# Fitting a helical minibinder to a ribosome hibernation promoting factor

Exposed hydrophobic side chains are awkward to cover when acidic groups and loop backbone lie among them, because a binder has to bury the carbon without stranding the polar atoms. That was the problem on this ribosome hibernation promoting factor from Planctomycetota. Target and binder were modeled together, so every structure and binding outcome here was a prediction rather than a measurement.

Target sequence: MEIIIHSRHLDATEAIKNYITKKASKLTKYSTKITKIQFTLKIEGVNNIVEAICSTAKATLVAETTNADMYAAIDLVMDKLEKQIIKQKEKLKQPRRSKKEEAAPEEEEE

Starting minibinder: NEPYDPEEVEEYEGRAETQLRFLRKLIEIYRRGGGRASPELIEAYRQALANYRFYSEQVIRRRARAQQ

Computed backbone of the complex, before any changes:
Amino acid sequence: MEIIIHSRHLDATEAIKNYITKKASKLTKYSTKITKIQFTLKIEGVNNIVEAICSTAKATLVAETTNADMYAAIDLVMDKLEKQIIKQKEKLKQPRRSKKEEAAPEEEEE
Amino acid sequence: NEPYDPEEVEEYEGRAETQLRFLRKLIEIYRRGGGRASPELIEAYRQALANYRFYSEQVIRRRARAQQ
Repeated sequence: MEIIIHSRHLDATEAIKNYITKKASKLTKYSTKITKIQFTLKIEGVNNIVEAICSTAKATLVAETTNADMYAAIDLVMDKLEKQIIKQKEKLKQPRRSKKEEAAPEEEEE
Repeated sequence: NEPYDPEEVEEYEGRAETQLRFLRKLIEIYRRGGGRASPELIEAYRQALANYRFYSEQVIRRRARAQQ
């Protein structure tokens, strides 16, 4: 898994970069197919903004958060990615059901 | 005594420094706006100041333990 960190209108400290790397590495618990996560940290007006683009073998997941604390924005963006990853994993475990299959058994037994 | 963890202290120092830089940017916005503060600016300043104080206190507490 590759982690890329960009910043705009701020110098991302080593502490921020290490924090992002640590938090992002834990996302592999929820998905086996993450290839790259790109983070963009920026300040616009009164907003600290974190955008994350998570590339998997089959999909691209995007999340963005805003907070008065850049570290809180990082935490929130990670939560959003986690939820999207779990949602994708649940879709793979629950393939589409055929409605016709559910209806047939009940008609037979009465 | 609780073990001194320089990585933890460094992390809180980074958090505090990040909030301080943001506070300075908010002050610049206030000054460039002619001394007017929008509700959004006021709230961002209040939150950033609270965060700065919290992170700075964490640094102080951990350094005090390391000197015991």

The 68-residue binder approached with two helices. The first placed Arg15 against the target's Tyr19 and Tyr71, and Phe22 against its Ile43 and Val46. The second also covered Val46 and brought Tyr55 to the target's Asp69. Each step changed the template, the best design up to that point, and was compared with it.

## Step 1: Q19K+F22N+N51R

Q19K+F22N+N51R made the binder much less likely to bind, by the model, and left no reliable pose. Binder Gln19 and Asn51 had touched the target's Asp69, a plausible partner for positive charges. Phe22, though, had covered the target's Ile43, Val46, Asn48 and Ala68, which a small amide could hardly do. That loss was a reasonable but untested suspect.

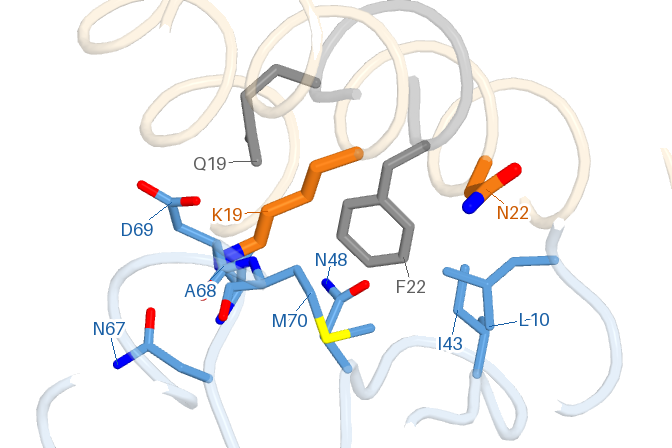
F22N and Q19K overlaid on the earlier pose near target Ile43, Asn48 and Asp69, with old side chains gray, new ones orange and target residues blue. Here and below, any dashes link polar atoms that lie close in one sampled model; some don't hold up in repeat predictions, and the text doesn't count them.

## Step 2: R21K+L26F+L41G+N51K

With R21K+L26F+L41G+N51K, predicted binding became far less likely, and the binder found no settled position. Its Leu26 and Leu41 had flanked the target's Val46 from opposite helices. Enlarging one and reducing the other to glycine may have spoiled that fit, though the two new lysines could also have contributed.

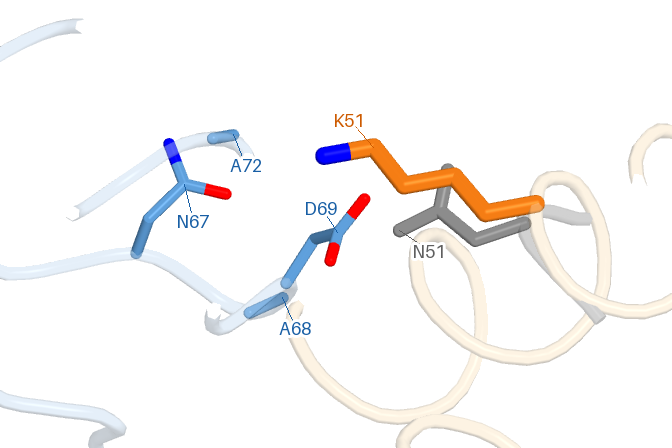
N51K overlaid on the earlier pose near target Ala68 and Asp69.

## Step 3: F22Y+I29W+A44W

The model judged F22Y+I29W+A44W much less likely to bind and could not place it with confidence. All three changes added bulk around the target's Gly45 and Val46 loop. Crowding seemed plausible, especially where tryptophan replaced the binder's small Ala44.

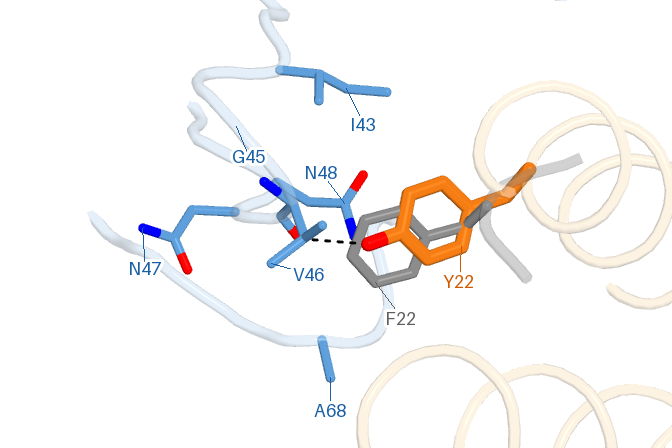
F22Y beside target Ile43, Val46 and Asn48.

## Step 4: E11F+R15E+Q47I+Y55F

E11F+R15E+Q47I+Y55F sharply lowered the predicted chance of binding, leaving no dependable complex. Binder Arg15 had hydrogen-bonded to the target's Tyr19, and binder Tyr55 to its Asp69. The changes removed both donors and put a negative charge near that aspartate, but their effects could not be separated.

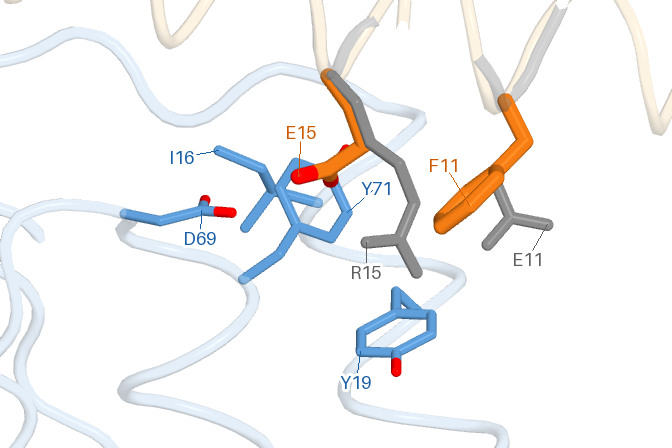
R15E and E11F overlaid on the earlier pose near target Tyr19, Asp69 and Tyr71.

## Step 5: R21Q

R21Q was much more likely to bind, by the model, and became the template. The arginine on the first helix had only grazed the target's Asp11 and Thr13. Glutamine lay against the target's Leu10 and Asp11 and hydrogen-bonded to the Asp11 backbone, so a shorter, neutral amide apparently suited this loop. Binder Glu17 and Thr18 also gained contacts, with target Thr13 and Met70 respectively.

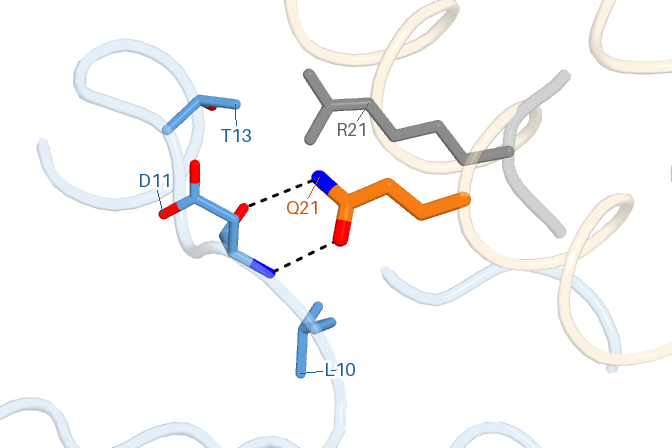
R21Q beside target Leu10, Asp11 and Thr13.

## Step 6: N1Q+E10L+E17D

N1Q+E10L+E17D raised the modeled likelihood of binding and was carried forward. The contacts did little to explain why. Binder position 1 stayed off the target, Leu10 only brushed target Ala15, and Asp17 touched target Thr13 less than the glutamate had. Binder Thr18 shifted from the target's Met70 to Tyr71.

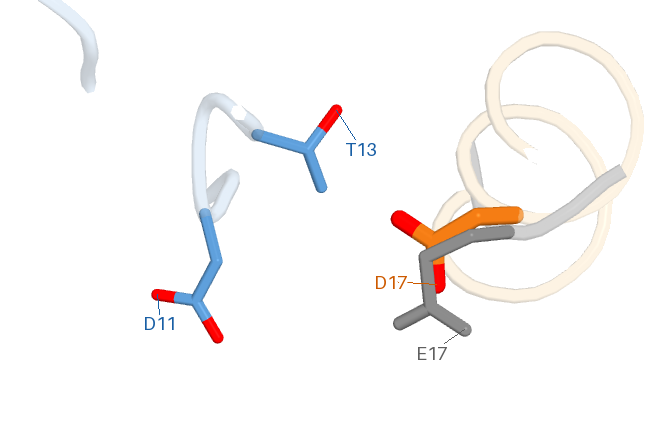
E17D near target Asp11 and Thr13.

## Step 7: R15I

R15I alone left the binder far less likely to bind in the model, with no credible pose. Arg15 had hydrogen-bonded to the target's Tyr19 while resting on Tyr71. Isoleucine offered hydrophobic surface but lacked the reach and the charged, hydrogen-bonding tip, which suggested that this position needed more than carbon.

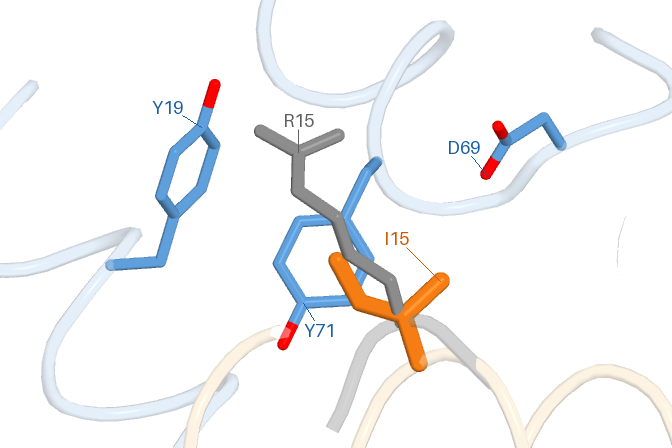
R15I overlaid on the earlier pose near target Tyr19, Asp69 and Tyr71.

## Step 8: D17A+T18S+Q19A+I29L

D17A+T18S+Q19A+I29L was about as likely to bind as the template, by the model, and was not kept. Binder Ser18 still met target Tyr71, and Leu29 still met target Gly45. The alanines made no steady contact, while binder Lys25 traded packing on target His9 for a hydrogen bond to its backbone. Positions 17 and 19 seemed to contribute little, unless gains and losses had cancelled.

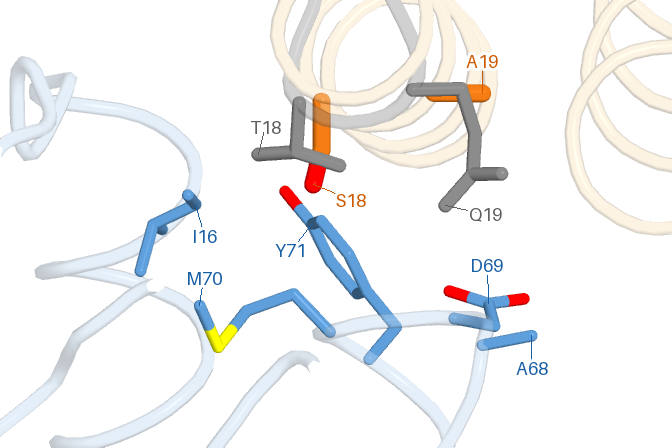
T18S and Q19A near target Asp69, Met70 and Tyr71.

## Step 9: D17L+F22P+I29L+Y55E

Binding was predicted to be much less likely after D17L+F22P+I29L+Y55E, and no pose was convincing. Proline removed the binder's central Phe22 ring and probably disturbed the first helix. Glutamate at 55 replaced a hydrogen bond to the target's Asp69 with a like charge. Either could have been enough.

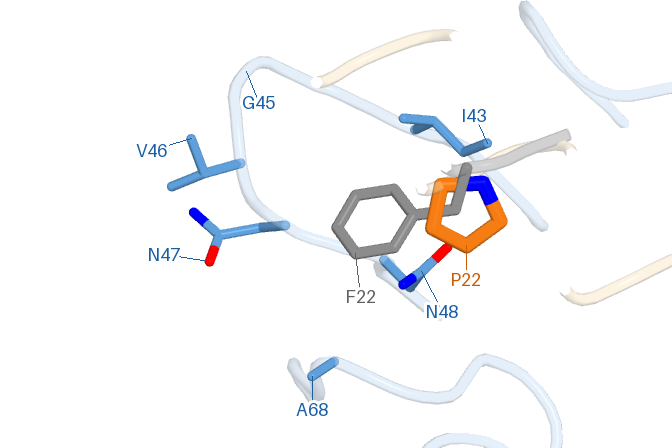
F22P overlaid on the earlier pose near target Ile43, Val46 and Asn48.

## Step 10: R15N+E40Q+L41I+A44V

R15N+E40Q+L41I+A44V was also far less likely to bind, by the model, and had no well-defined placement. Asparagine was polar but probably too short to stand in for binder Arg15. The other changes altered the second helix where it faced the target's Val46, adding branched side chains that helices tend to disfavor.

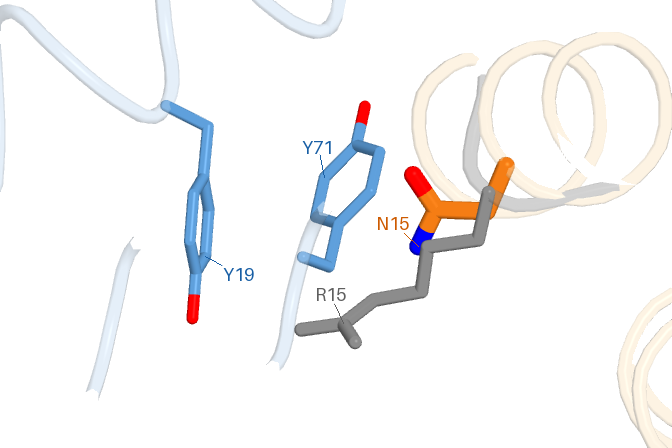
R15N overlaid on the earlier pose near target Tyr19 and Tyr71.

## Step 11: E11A+L26A+I29A+A44S

The predicted chance of binding fell steeply with E11A+L26A+I29A+A44S, and the pose became uncertain. Binder Glu11 had rested on the target's Tyr19, Ile29 on its Gly45, and Leu26 and Ala44 on its Val46. Trimming three side chains and making the fourth polar presumably left too little cover.

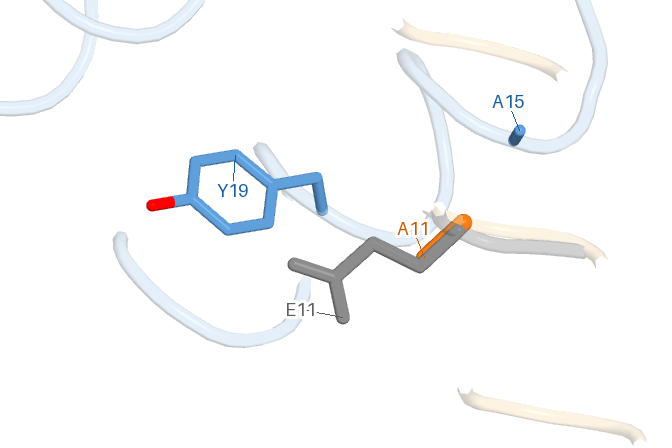
E11A overlaid on the earlier pose near target Ala15 and Tyr19.

## Step 12: K25N

K25N left the modeled likelihood of binding essentially unchanged, so the template stayed. Binder Lys25 had lain across the target's His9 and Ile43. Asparagine kept Ile43, gave up His9 and hydrogen-bonded to the target's Gly45 backbone. It looked like an even trade, with no need for a positive charge here.

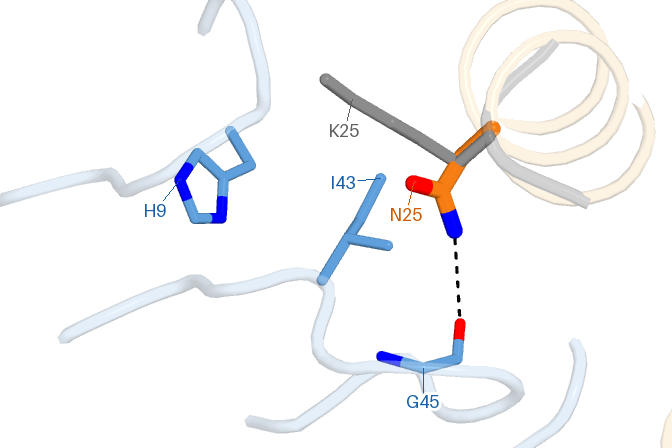
K25N among target His9, Ile43 and Gly45.

## Step 13: Q19R

Q19R made binding less likely, by the model. The new arginine formed a salt bridge with the target's Asp69 and leaned on Tyr71, and a few other contacts appeared. However, binder Glu11 and Arg15 lost their interactions with target Tyr19, and Phe22 left target Asn47. An attractive ion pair may have come at the cost of the surrounding fit.

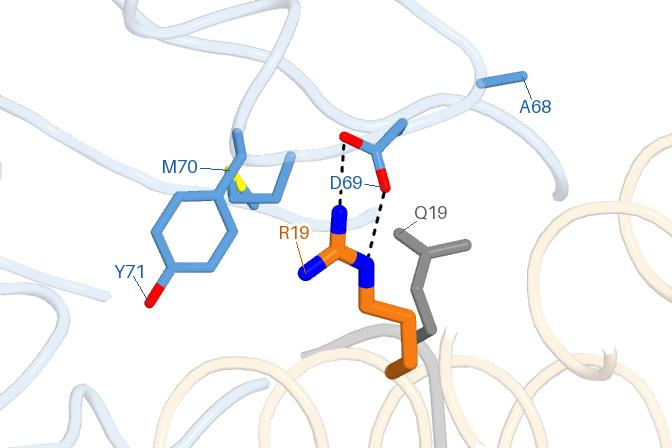
Q19R beside target Asp69 and Tyr71.

## Step 14: D17Y+L41G+N51A

For D17Y+L41G+N51A, the model found binding much less likely and gave no trustworthy pose. Binder Asp17 and Asn51 had been marginal contacts, whereas Leu41 had pressed on the target's Val46. As in step 2, glycine could have opened a gap and loosened the second helix, but it was never tested alone.

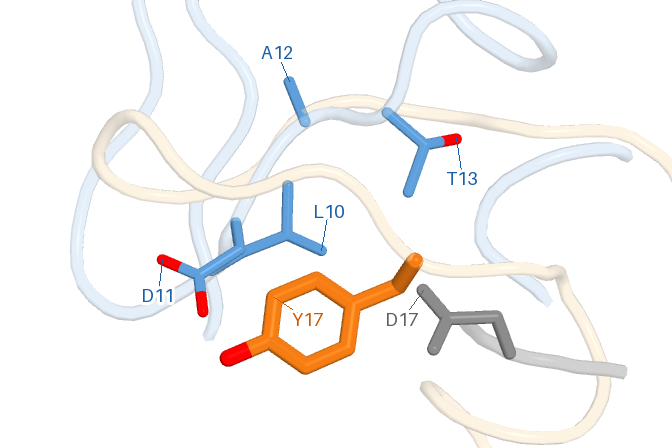
D17Y overlaid on the earlier pose near target Asp11 and Thr13.

## Step 15: R15Y

R15Y greatly reduced the predicted likelihood of binding, and the complex was no longer well defined. Tyrosine could in principle stack and hydrogen-bond with the target's Tyr19 and Tyr71. That it did not replace binder Arg15 pointed toward a need for arginine's charge or flexible reach.

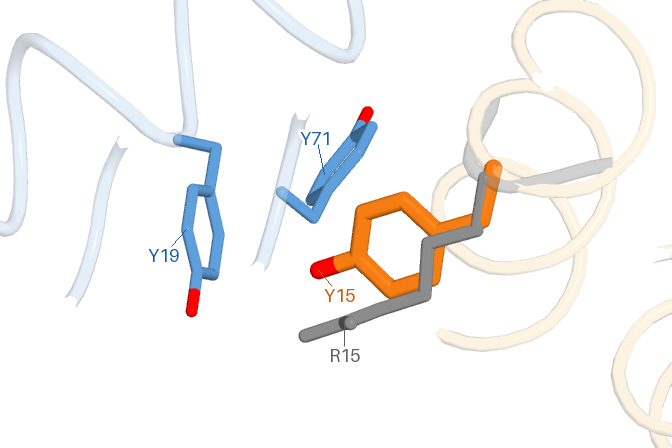
R15Y overlaid on the earlier pose near target Tyr19 and Tyr71.

## Step 16: E11D

With E11D the binder was neither more nor less likely to bind, by the model, and the change was dropped. The shorter side chain only skimmed the target's Tyr19 and Tyr71, so the glutamate's packing on Tyr19 had probably been worth little.

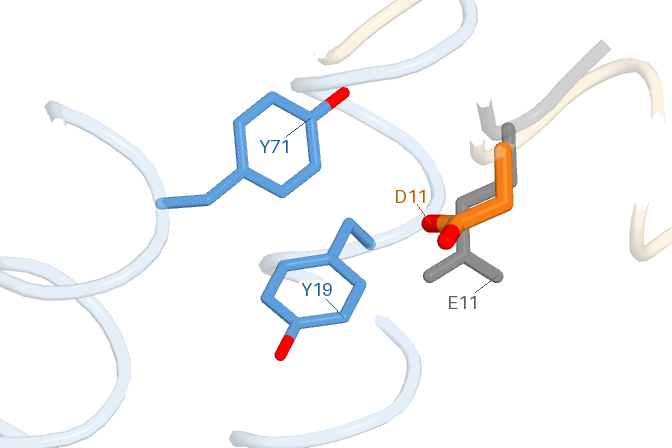
E11D near target Tyr19 and Tyr71.

## Step 17: R15M+T18I+Q21F

R15M+T18I+Q21F came out far less likely to bind in the model, without a reliable pose. Three polar binder residues had turned hydrophobic, removing the side chains that hydrogen-bonded to the target's Tyr19 and Asp11 backbone. Losing Arg15 might have sufficed, given steps 7 and 15.

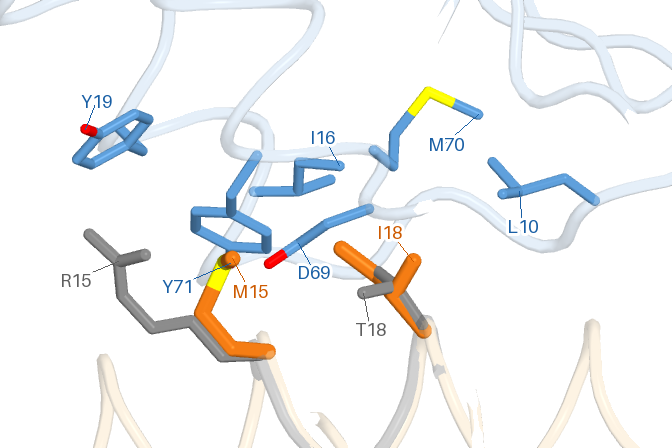
T18I and R15M overlaid on the earlier pose near target Tyr19, Met70 and Tyr71.

## Step 18: Q19N+Q21F+I29N

Q19N+Q21F+I29N was predicted to be much less likely to bind, although it kept a pose. Binder Phe21 lay on the target's Leu10 and Ile43 but could not hydrogen-bond to the Asp11 backbone. Both asparagines made only glancing contact, and binder Lys25 and Tyr55 lost packing on target His9 and Asp69. The new hydrophobic contacts evidently did not make up for these losses.

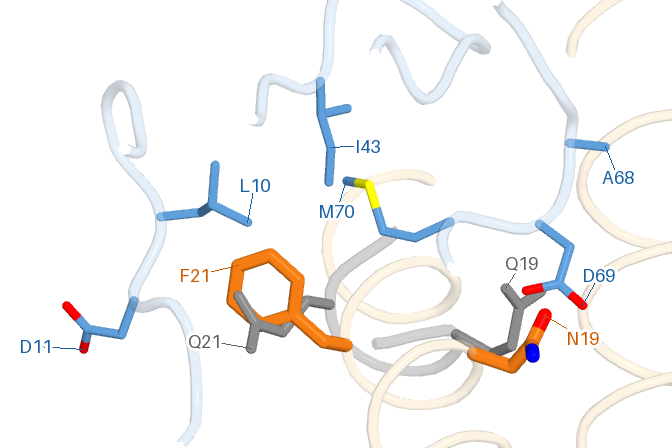
Q21F and Q19N near target Leu10, Asp11, Ile43 and Asp69.

## Step 19: E11Y+K25L+I29T+N51R

E11Y+K25L+I29T+N51R was more likely to bind, by the model, and became the template. Binder Tyr11 met both Tyr19 and Tyr71 of the target, Leu25 kept the contacts with target His9 and Ile43, and Thr29 came away from target Gly45. Arg51 reached from the second helix to the target's Ala68 and Asp69, hydrogen-bonding to the Ala68 backbone.

Elsewhere, binder Arg15 exchanged its hydrogen bond to target Tyr19 for a salt bridge with Asp69, and binder Leu10 settled onto target Ala15 and Asn18. No single change could be credited, but N51R alone now seemed an unlikely explanation for step 1.

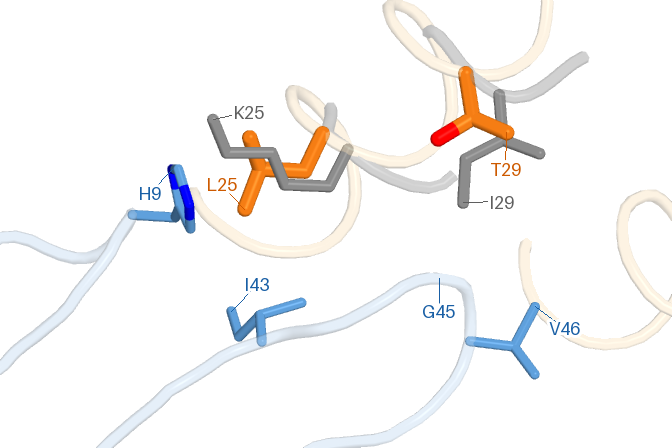
K25L and I29T near target His9, Ile43 and Gly45.

## The resulting design

The best design overall combined the changes from steps 5, 6 and 19. By the model, it was much more likely to bind than the starting minibinder, and its interface was confidently predicted.

Final sequence: QEPYDPEEVLYYEGRADTQLQFLRLLIETYRRGGGRASPELIEAYRQALARYRFYSEQVIRRRARAQQ

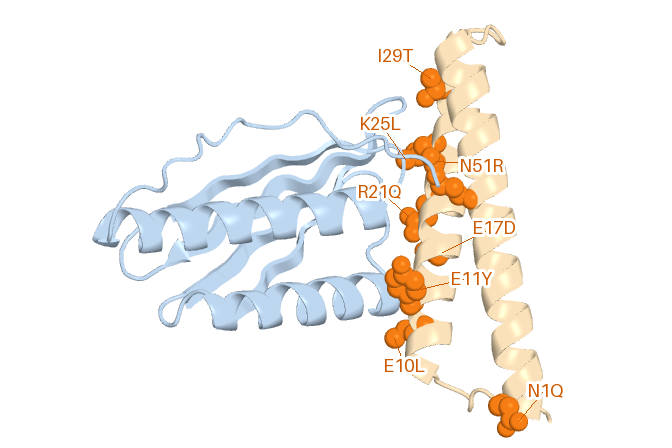
The whole final complex, with the target pale blue, the binder pale orange and side chains that differ from the start as orange spheres.

## What this target wanted from a binder

The predictions most clearly favored arginine at binder position 15, beside the target's Tyr71 and Asp69, and glutamine at 21, hydrogen-bonded to the target's Asp11 backbone. Both preferences were backed by single changes.

With evidence only from combined changes, they also favored a close hydrophobic fit around the target's Ile43 and Val46, from binder Phe22, Leu25, Leu26 and a small Ala44, with Leu41 retained. Binder Tyr11 suited the target's tyrosines, and the donors Arg51 and Tyr55 suited its Ala68 backbone and Asp69. Binder positions 17, 25 and 29 allowed some variety.

The predictions argued against replacing Arg15 or adding an arginine at 19, even for a salt bridge. They also disfavored combinations that crowded or stripped the cover over the target's Val46, put acids near its Asp69, or traded the binder's hydrogen bonds for hydrophobic bulk.